Side-chain changes in a minibinder for a UPF0235 protein

A glutamate on one of the target's strands was the most distinctive residue of this binding site, an acidic side chain on a surface of strands, loops and a stretch of helix. The target was UPF0235 protein B7X63_14145 from Pseudomonadota, and its partner was a 76-residue helical minibinder. All structures and binding outcomes described here were computed by a predictive model, not measured.

Target sequence: MSGRPSCADLPLSTDPADPVFLRRNPGGVTIQLRVQPRARRTALERTAEGALKAAVTPAPEDGKANDAVVALLAQAWRLPKSTFEIVRGGTAREKTLMVAGDPALLADRIAEWMRKNG

Starting binder sequence: SMEELRSLLQQVRETQNKLRYHYWRLRETRAAIRRAGGGATLAALLAYEALIISRIRYIKRRLRELIRRAREVAAQ

The starting binder lay against the target mainly through its first helix, while Arg55 on its second helix formed a salt bridge with that glutamate, target Glu85. Each round tested a mutation against the parent sequence, meaning the best design up to that point.

Round 1 tested His22Lys on the first helix, where the histidine hydrogen-bonded to target Glu85. The takeaway was that predicted binding deteriorated, and the parent sequence stayed. The variant could not be placed reliably on the target. Lysine can pair with glutamate, so positive charge alone was apparently no substitute for the histidine ring.

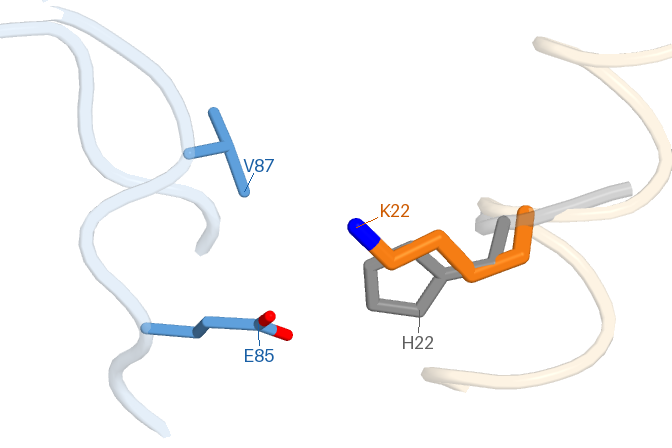
His22Lys near target Glu85 and Val87, with the old side chain in gray, the new one in orange and target residues in blue. Only one of the repeated predictions is pictured each time, with dashes for its possible hydrogen bonds; the text follows the consensus of the predictions, so the two can differ.

In round 2, Tyr21Ile replaced a first-helix ring that rested against target Asn25 and Met98. The mutation was predicted to be highly detrimental to binding and was dropped. No dependable complex emerged. A short, branched isoleucine probably could not cover the same surface as tyrosine.

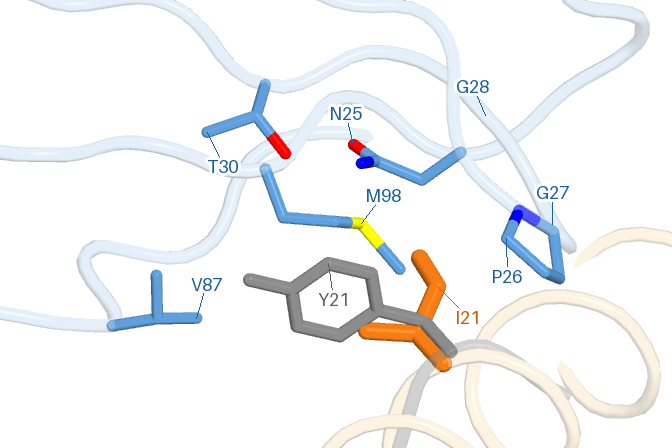
Tyr21Ile laid onto the parent's pose, with target residues including Asn25, Thr30 and Met98.

Round 3 introduced Glu14Pro on the first helix, where the glutamate hydrogen-bonded to target Ser82 and lay against target Thr83. In the prediction this made for an essentially unchanged binder, and it was not adopted. Proline kept the Thr83 contact but not the hydrogen bond. Binder Lys18 gained a bond to the backbone of target Phe84, while binder Asn17 lost touch with target Gly101. Gains and losses, including proline's tendency to strain a helix, may have cancelled.

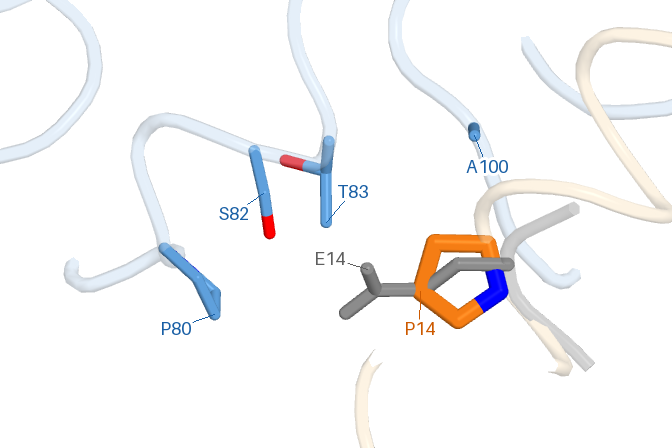
Glu14Pro beside target Pro80, Ser82, Thr83 and Ala100.

Round 4 tried Asn17Ile, at a first-helix position nestled against target Gly27, Ala100 and Gly101. It was expected to weaken binding greatly, so asparagine stayed. The model found no convincing arrangement of the two chains. Glycine and alanine let a partner approach closely, perhaps too closely for a side chain that branches next to its backbone.

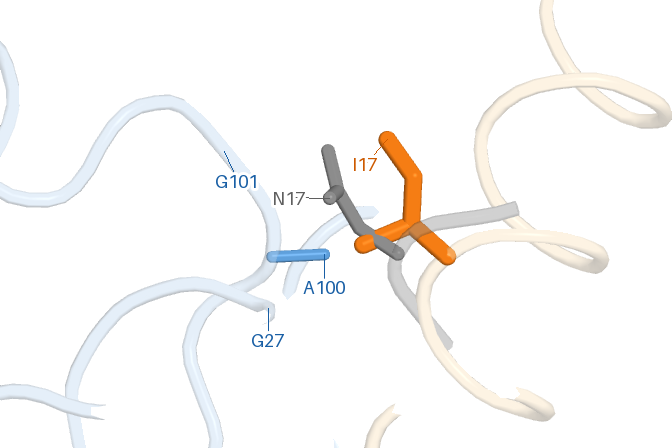
Asn17Ile beside target Gly27, Ala100 and Gly101.

In round 5, Arg25Met changed a first-helix arginine that hydrogen-bonded to the backbone of target Val87. Predicted recognition of the target was far poorer, and the variant was set aside. Its placement was uncertain, plausibly because methionine, though long, has no side-chain donor for that bond.

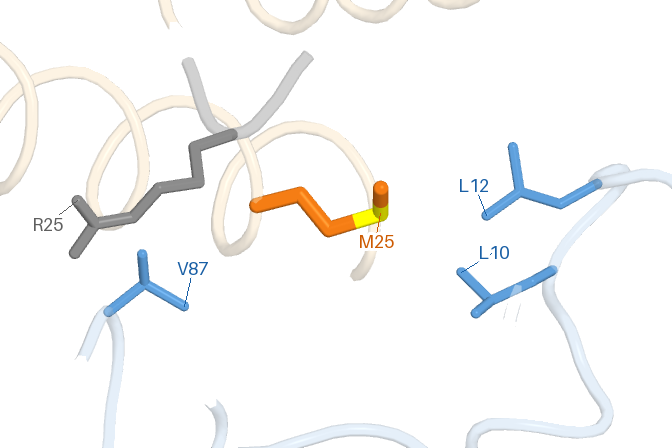
Arg25Met with target Leu10, Leu12 and Val87.

Round 6 returned, with His22Asn, to the binder histidine that bonded to target Glu85. The computed verdict was weaker binding, and histidine remained. No reliable binding mode appeared. Asparagine can donate hydrogen bonds, as lysine can, so the two results suggested that histidine's particular reach and shape mattered.

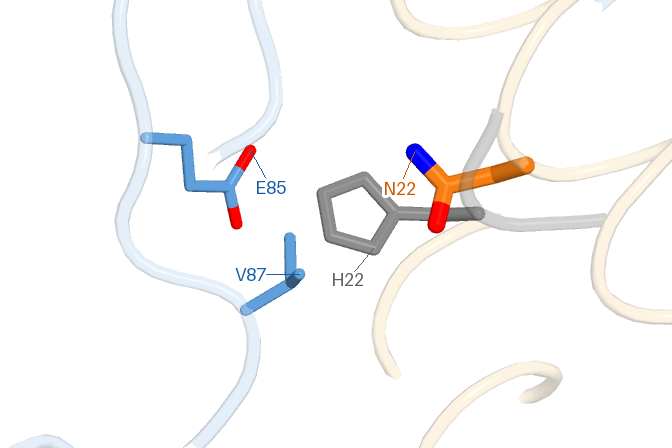
His22Asn near target Glu85 and Val87.

Round 7 made Arg35Lys, farther along the first helix, where the arginine had no lasting contact with the target. The swap was predicted to be neutral for binding and was not carried forward. Lysine made no lasting contact either, as seemed reasonable for a conservative change outside the interface.

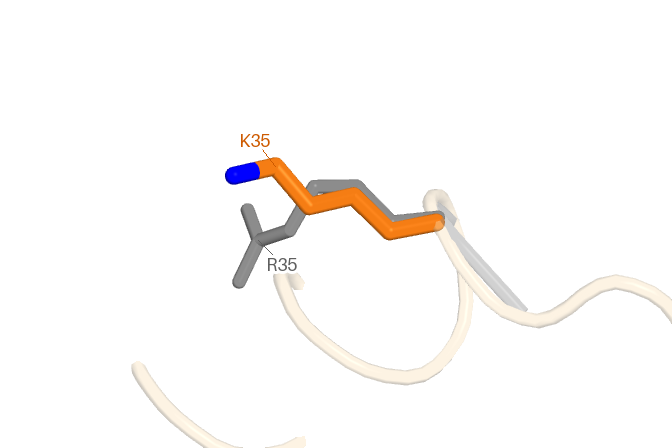
Arg35Lys with the old binder laid onto the new pose and no target residue near enough to draw.

In round 8, Lys18Leu altered a first-helix lysine that hydrogen-bonded to the backbone of target Ser82 and leaned on target Met98 and Ala100. This made for a much worse predicted binder, which was discarded. The modelled complex was too uncertain to read. Leucine offered hydrocarbon for packing, but presumably could not make up for the missing amine.

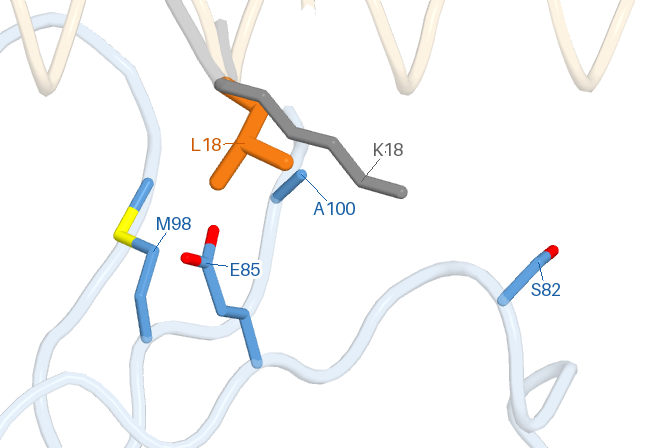
Lys18Leu among target Ser82, Glu85, Met98 and Ala100.

Round 9 tested Arg25Asn, again replacing the binder arginine that reached the backbone of target Val87. Binding was expected to weaken sharply, and the parent sequence was retained. The variant had no well-defined position on the target. Methionine had offered length without a donor and asparagine a donor without length, so this position may have needed both, or the positive charge.

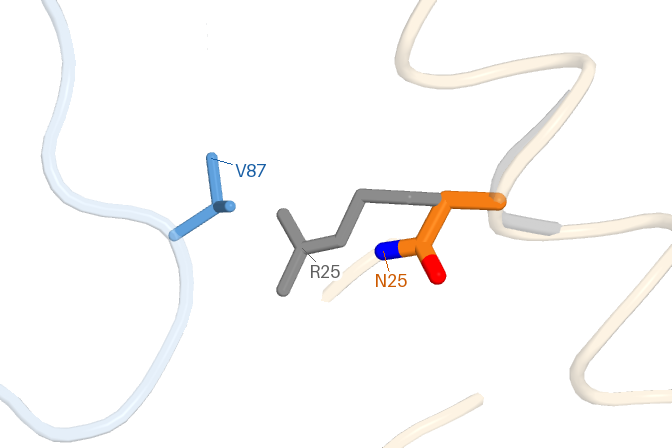
Arg25Asn laid onto the parent's pose, beside target Val87.

In round 10, Lys18Gly exchanged the binder side chain that met target Ser82, Met98 and Ala100. Modelled recognition was much poorer, so lysine stayed. No trustworthy complex was obtained. Glycine can destabilize a helix, but helix-friendly leucine had also fared badly, which pointed to the loss of lysine's long, charged arm as the shared cause.

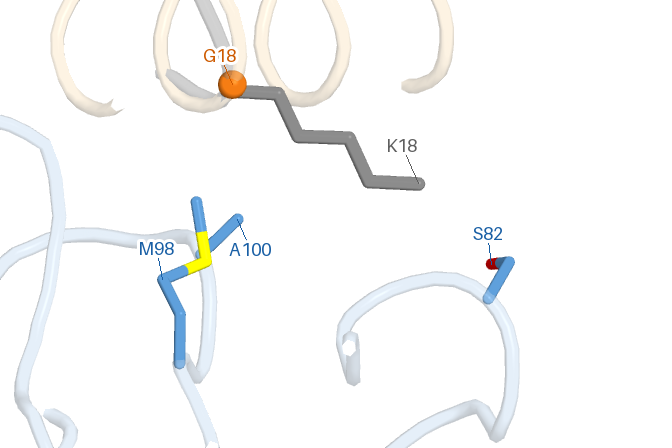
Lys18Gly laid onto the parent's pose, with target Ser82, Met98 and Ala100.

Round 11 tried Trp24Tyr on the first helix, where the tryptophan covered target Asn25 and Pro26 in a loop. The upshot was a large fall in predicted binding, and the mutation was rejected. The model could not settle how this variant docked. Aromatic rings often stack well on proline, but this loop seemed to call for the broader face of tryptophan.

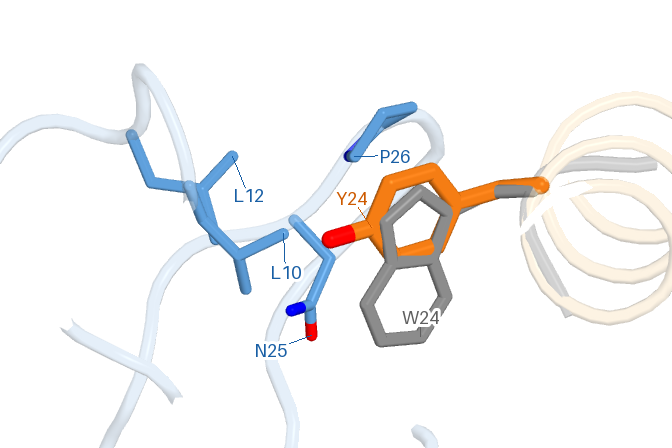
Trp24Tyr laid onto the parent's pose, with target Leu10, Leu12, Asn25 and Pro26.

In round 12, Glu14Ala revisited the binder glutamate that bonded to target Ser82 and touched target Thr83. It was predicted to be strongly beneficial for binding, and the variant became the parent sequence. Alanine still touched Thr83, while binder Gln10 took over the bond to Ser82 and settled against target Pro80. Binder Lys18 gained a bond to the backbone of target Phe84 and lost contact with target Met98. A small residue probably let the helix seat better. Proline had also allowed the Phe84 bond, but it brought no Gln10 contacts and suits a helix far less well.

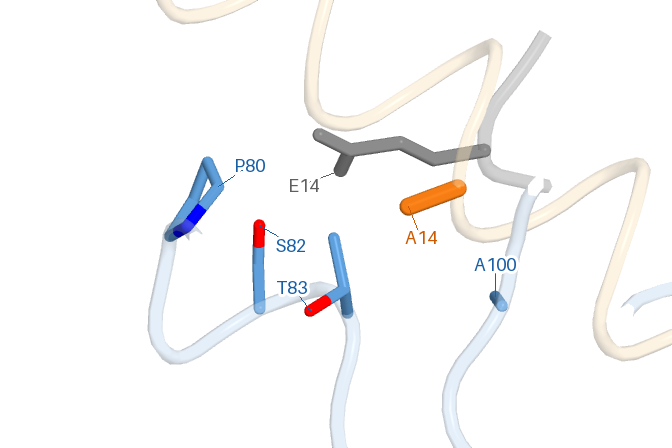
Glu14Ala beside target Pro80, Ser82, Thr83 and Ala100.

Round 13 added Asn17Thr to the new parent, whose asparagine still sat against target Gly27, Ala100 and Gly101. The result was a far worse binder in the model, and it was not kept. Its bound arrangement was unresolved. Threonine is polar but branches like isoleucine, supporting the inference that shape mattered here.

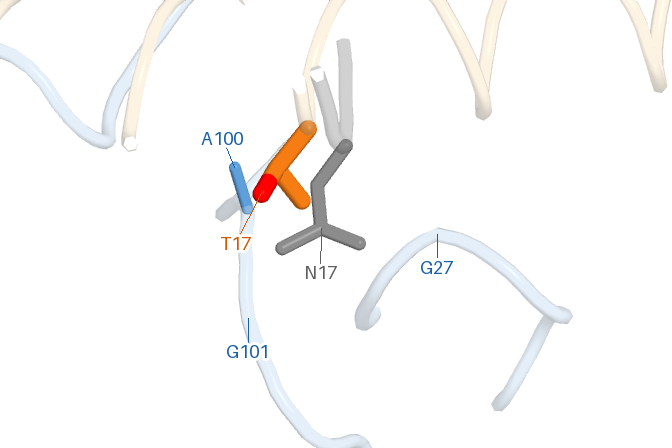
Asn17Thr beside target Gly27, Ala100 and Gly101.

Round 14 moved to the second helix with Tyr48Trp, where the tyrosine had no consistent target contact. It was expected to leave binding about as it was, and the parent sequence stood. Tryptophan only grazed target Val87 and Arg88, apparently too lightly to matter.

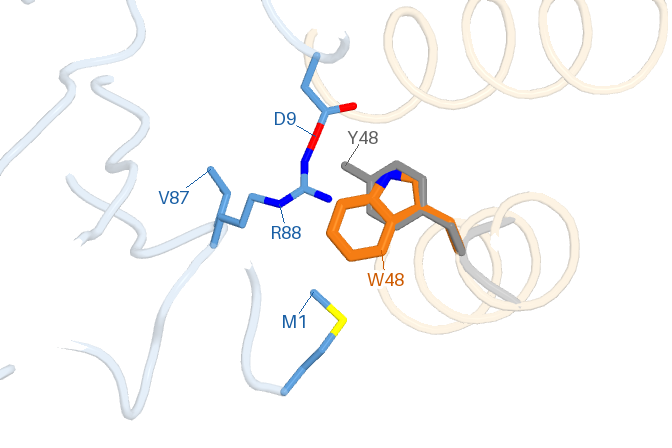
Tyr48Trp with the old binder laid onto the new pose, showing target Met1, Asp9, Val87 and Arg88.

In round 15, Tyr48Glu replaced the same unengaged binder tyrosine. Predicted recognition of the target was better, and the mutation joined Glu14Ala in the parent sequence. The glutamate formed a salt bridge with target Arg88, and binder Arg25 now also lay near that like-charged arginine. Charge pairing may have helped, although removal of the bulky ring was another possible explanation.

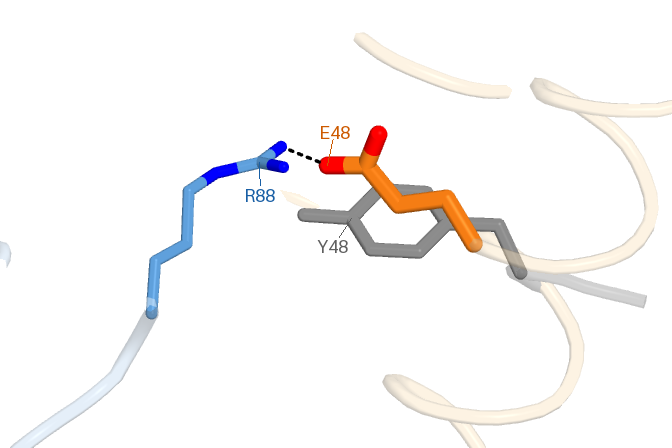
Tyr48Glu beside target Arg88.

Round 16 tested Arg20Lys on the first helix, where the arginine rested on target Gly27. The takeaway was that predicted binding held steady, and arginine was retained. Lysine lay against target Pro26 and Gly27, suggesting that either long, basic side chain could serve along this loop.

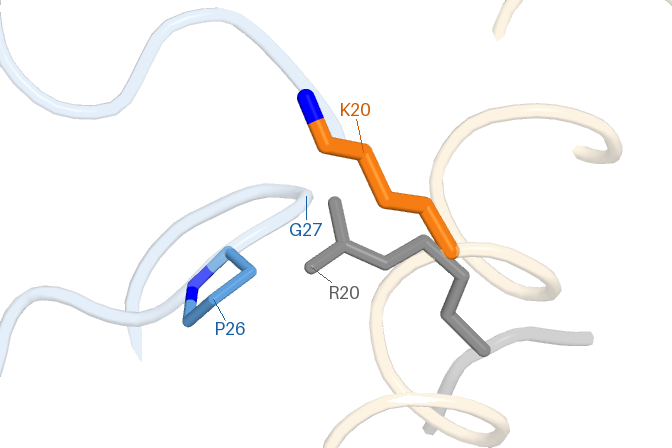
Arg20Lys beside target Pro26 and Gly27.

In round 17, Ile59His changed a second-helix residue that only brushed target Glu85. Applied to this binder, it was predicted to be beneficial and was carried forward. The histidine hydrogen-bonded to Glu85, while binder Arg55 gained a bond to the backbone of target Ile86 and contact with target Val87. A polar donor probably suited the carboxylate better than a hydrocarbon did.

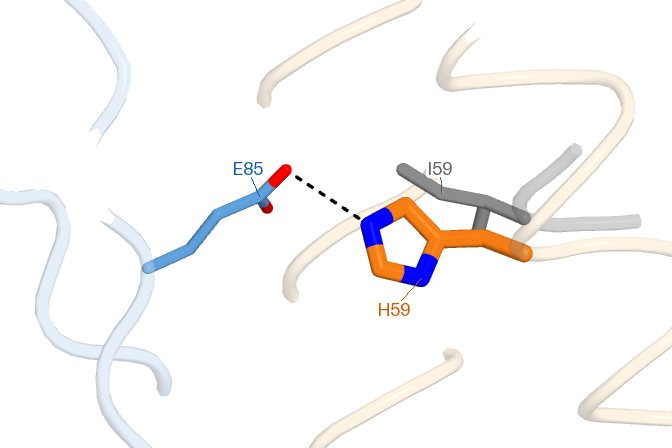
Ile59His beside target Glu85.

Round 18 made Glu48Gln at the binder glutamate that was salt-bridged to target Arg88. Modelled recognition remained about the same, and the parent sequence was kept. Glutamine had no persistent target contact, and binder Arg20 lost its contact with target Gly27. The salt bridge thus appeared dispensable, at least with binder His59 present, so the contacts did not fully explain the earlier gain from Tyr48Glu.

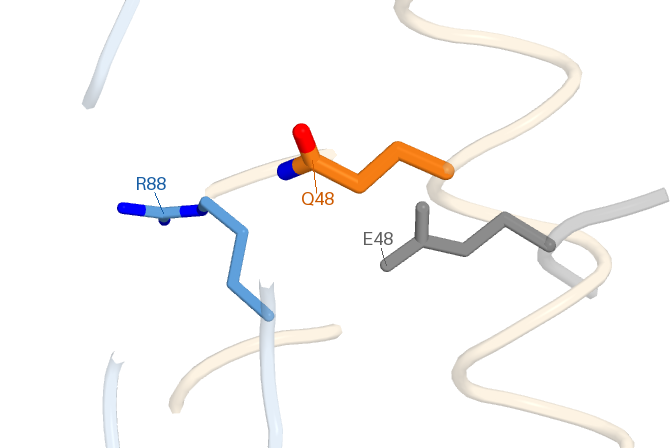
Glu48Gln beside target Arg88.

The best design overall was Glu14Ala/Tyr48Glu/Ile59His, which had a confidently modelled interface and was predicted to bind far better than the starting binder.

Final binder sequence: SMEELRSLLQQVRATQNKLRYHYWRLRETRAAIRRAGGGATLAALLAEEALIISRIRYHKRRLRELIRRAREVAAQ

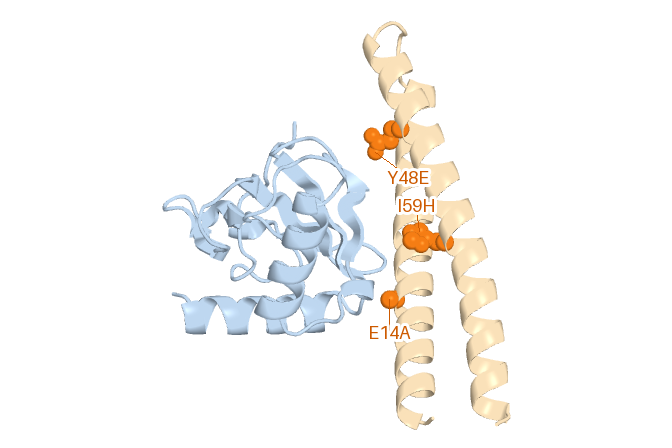
The whole final complex, with the target in pale blue, the binder in pale orange and the side chains of Glu14Ala/Tyr48Glu/Ile59His as orange spheres.

For this target, the predictions favored a binder whose first helix carried most of the interface. They favored Asn17 against the target's Gly27 and Ala100, Lys18 reaching the backbone of target Ser82 and Phe84, and the broad rings of Tyr21 and Trp24 over the surface around target Asn25, Pro26 and Met98. Arginine was preferred at binder position 25, although its bond to target Val87 was not evident in the final complex, leaving the reason uncertain. Binder position 14 did best with small, helix-friendly alanine, while Gln10 engaged target Ser82.

Around target Glu85, the predictions favored polar and basic partners, namely binder His22, Arg55 and His59. Binder position 48 did better with glutamate than with an aromatic ring, and glutamine served about as well, while positions 20 and 35 accepted either arginine or lysine. The binder changes to avoid, by these predictions, were branching near the backbone at 17, loss of the amine at 18, smaller side chains at 21 and 24, and replacements at 22 and 25 that copied only part of the original residue's chemistry.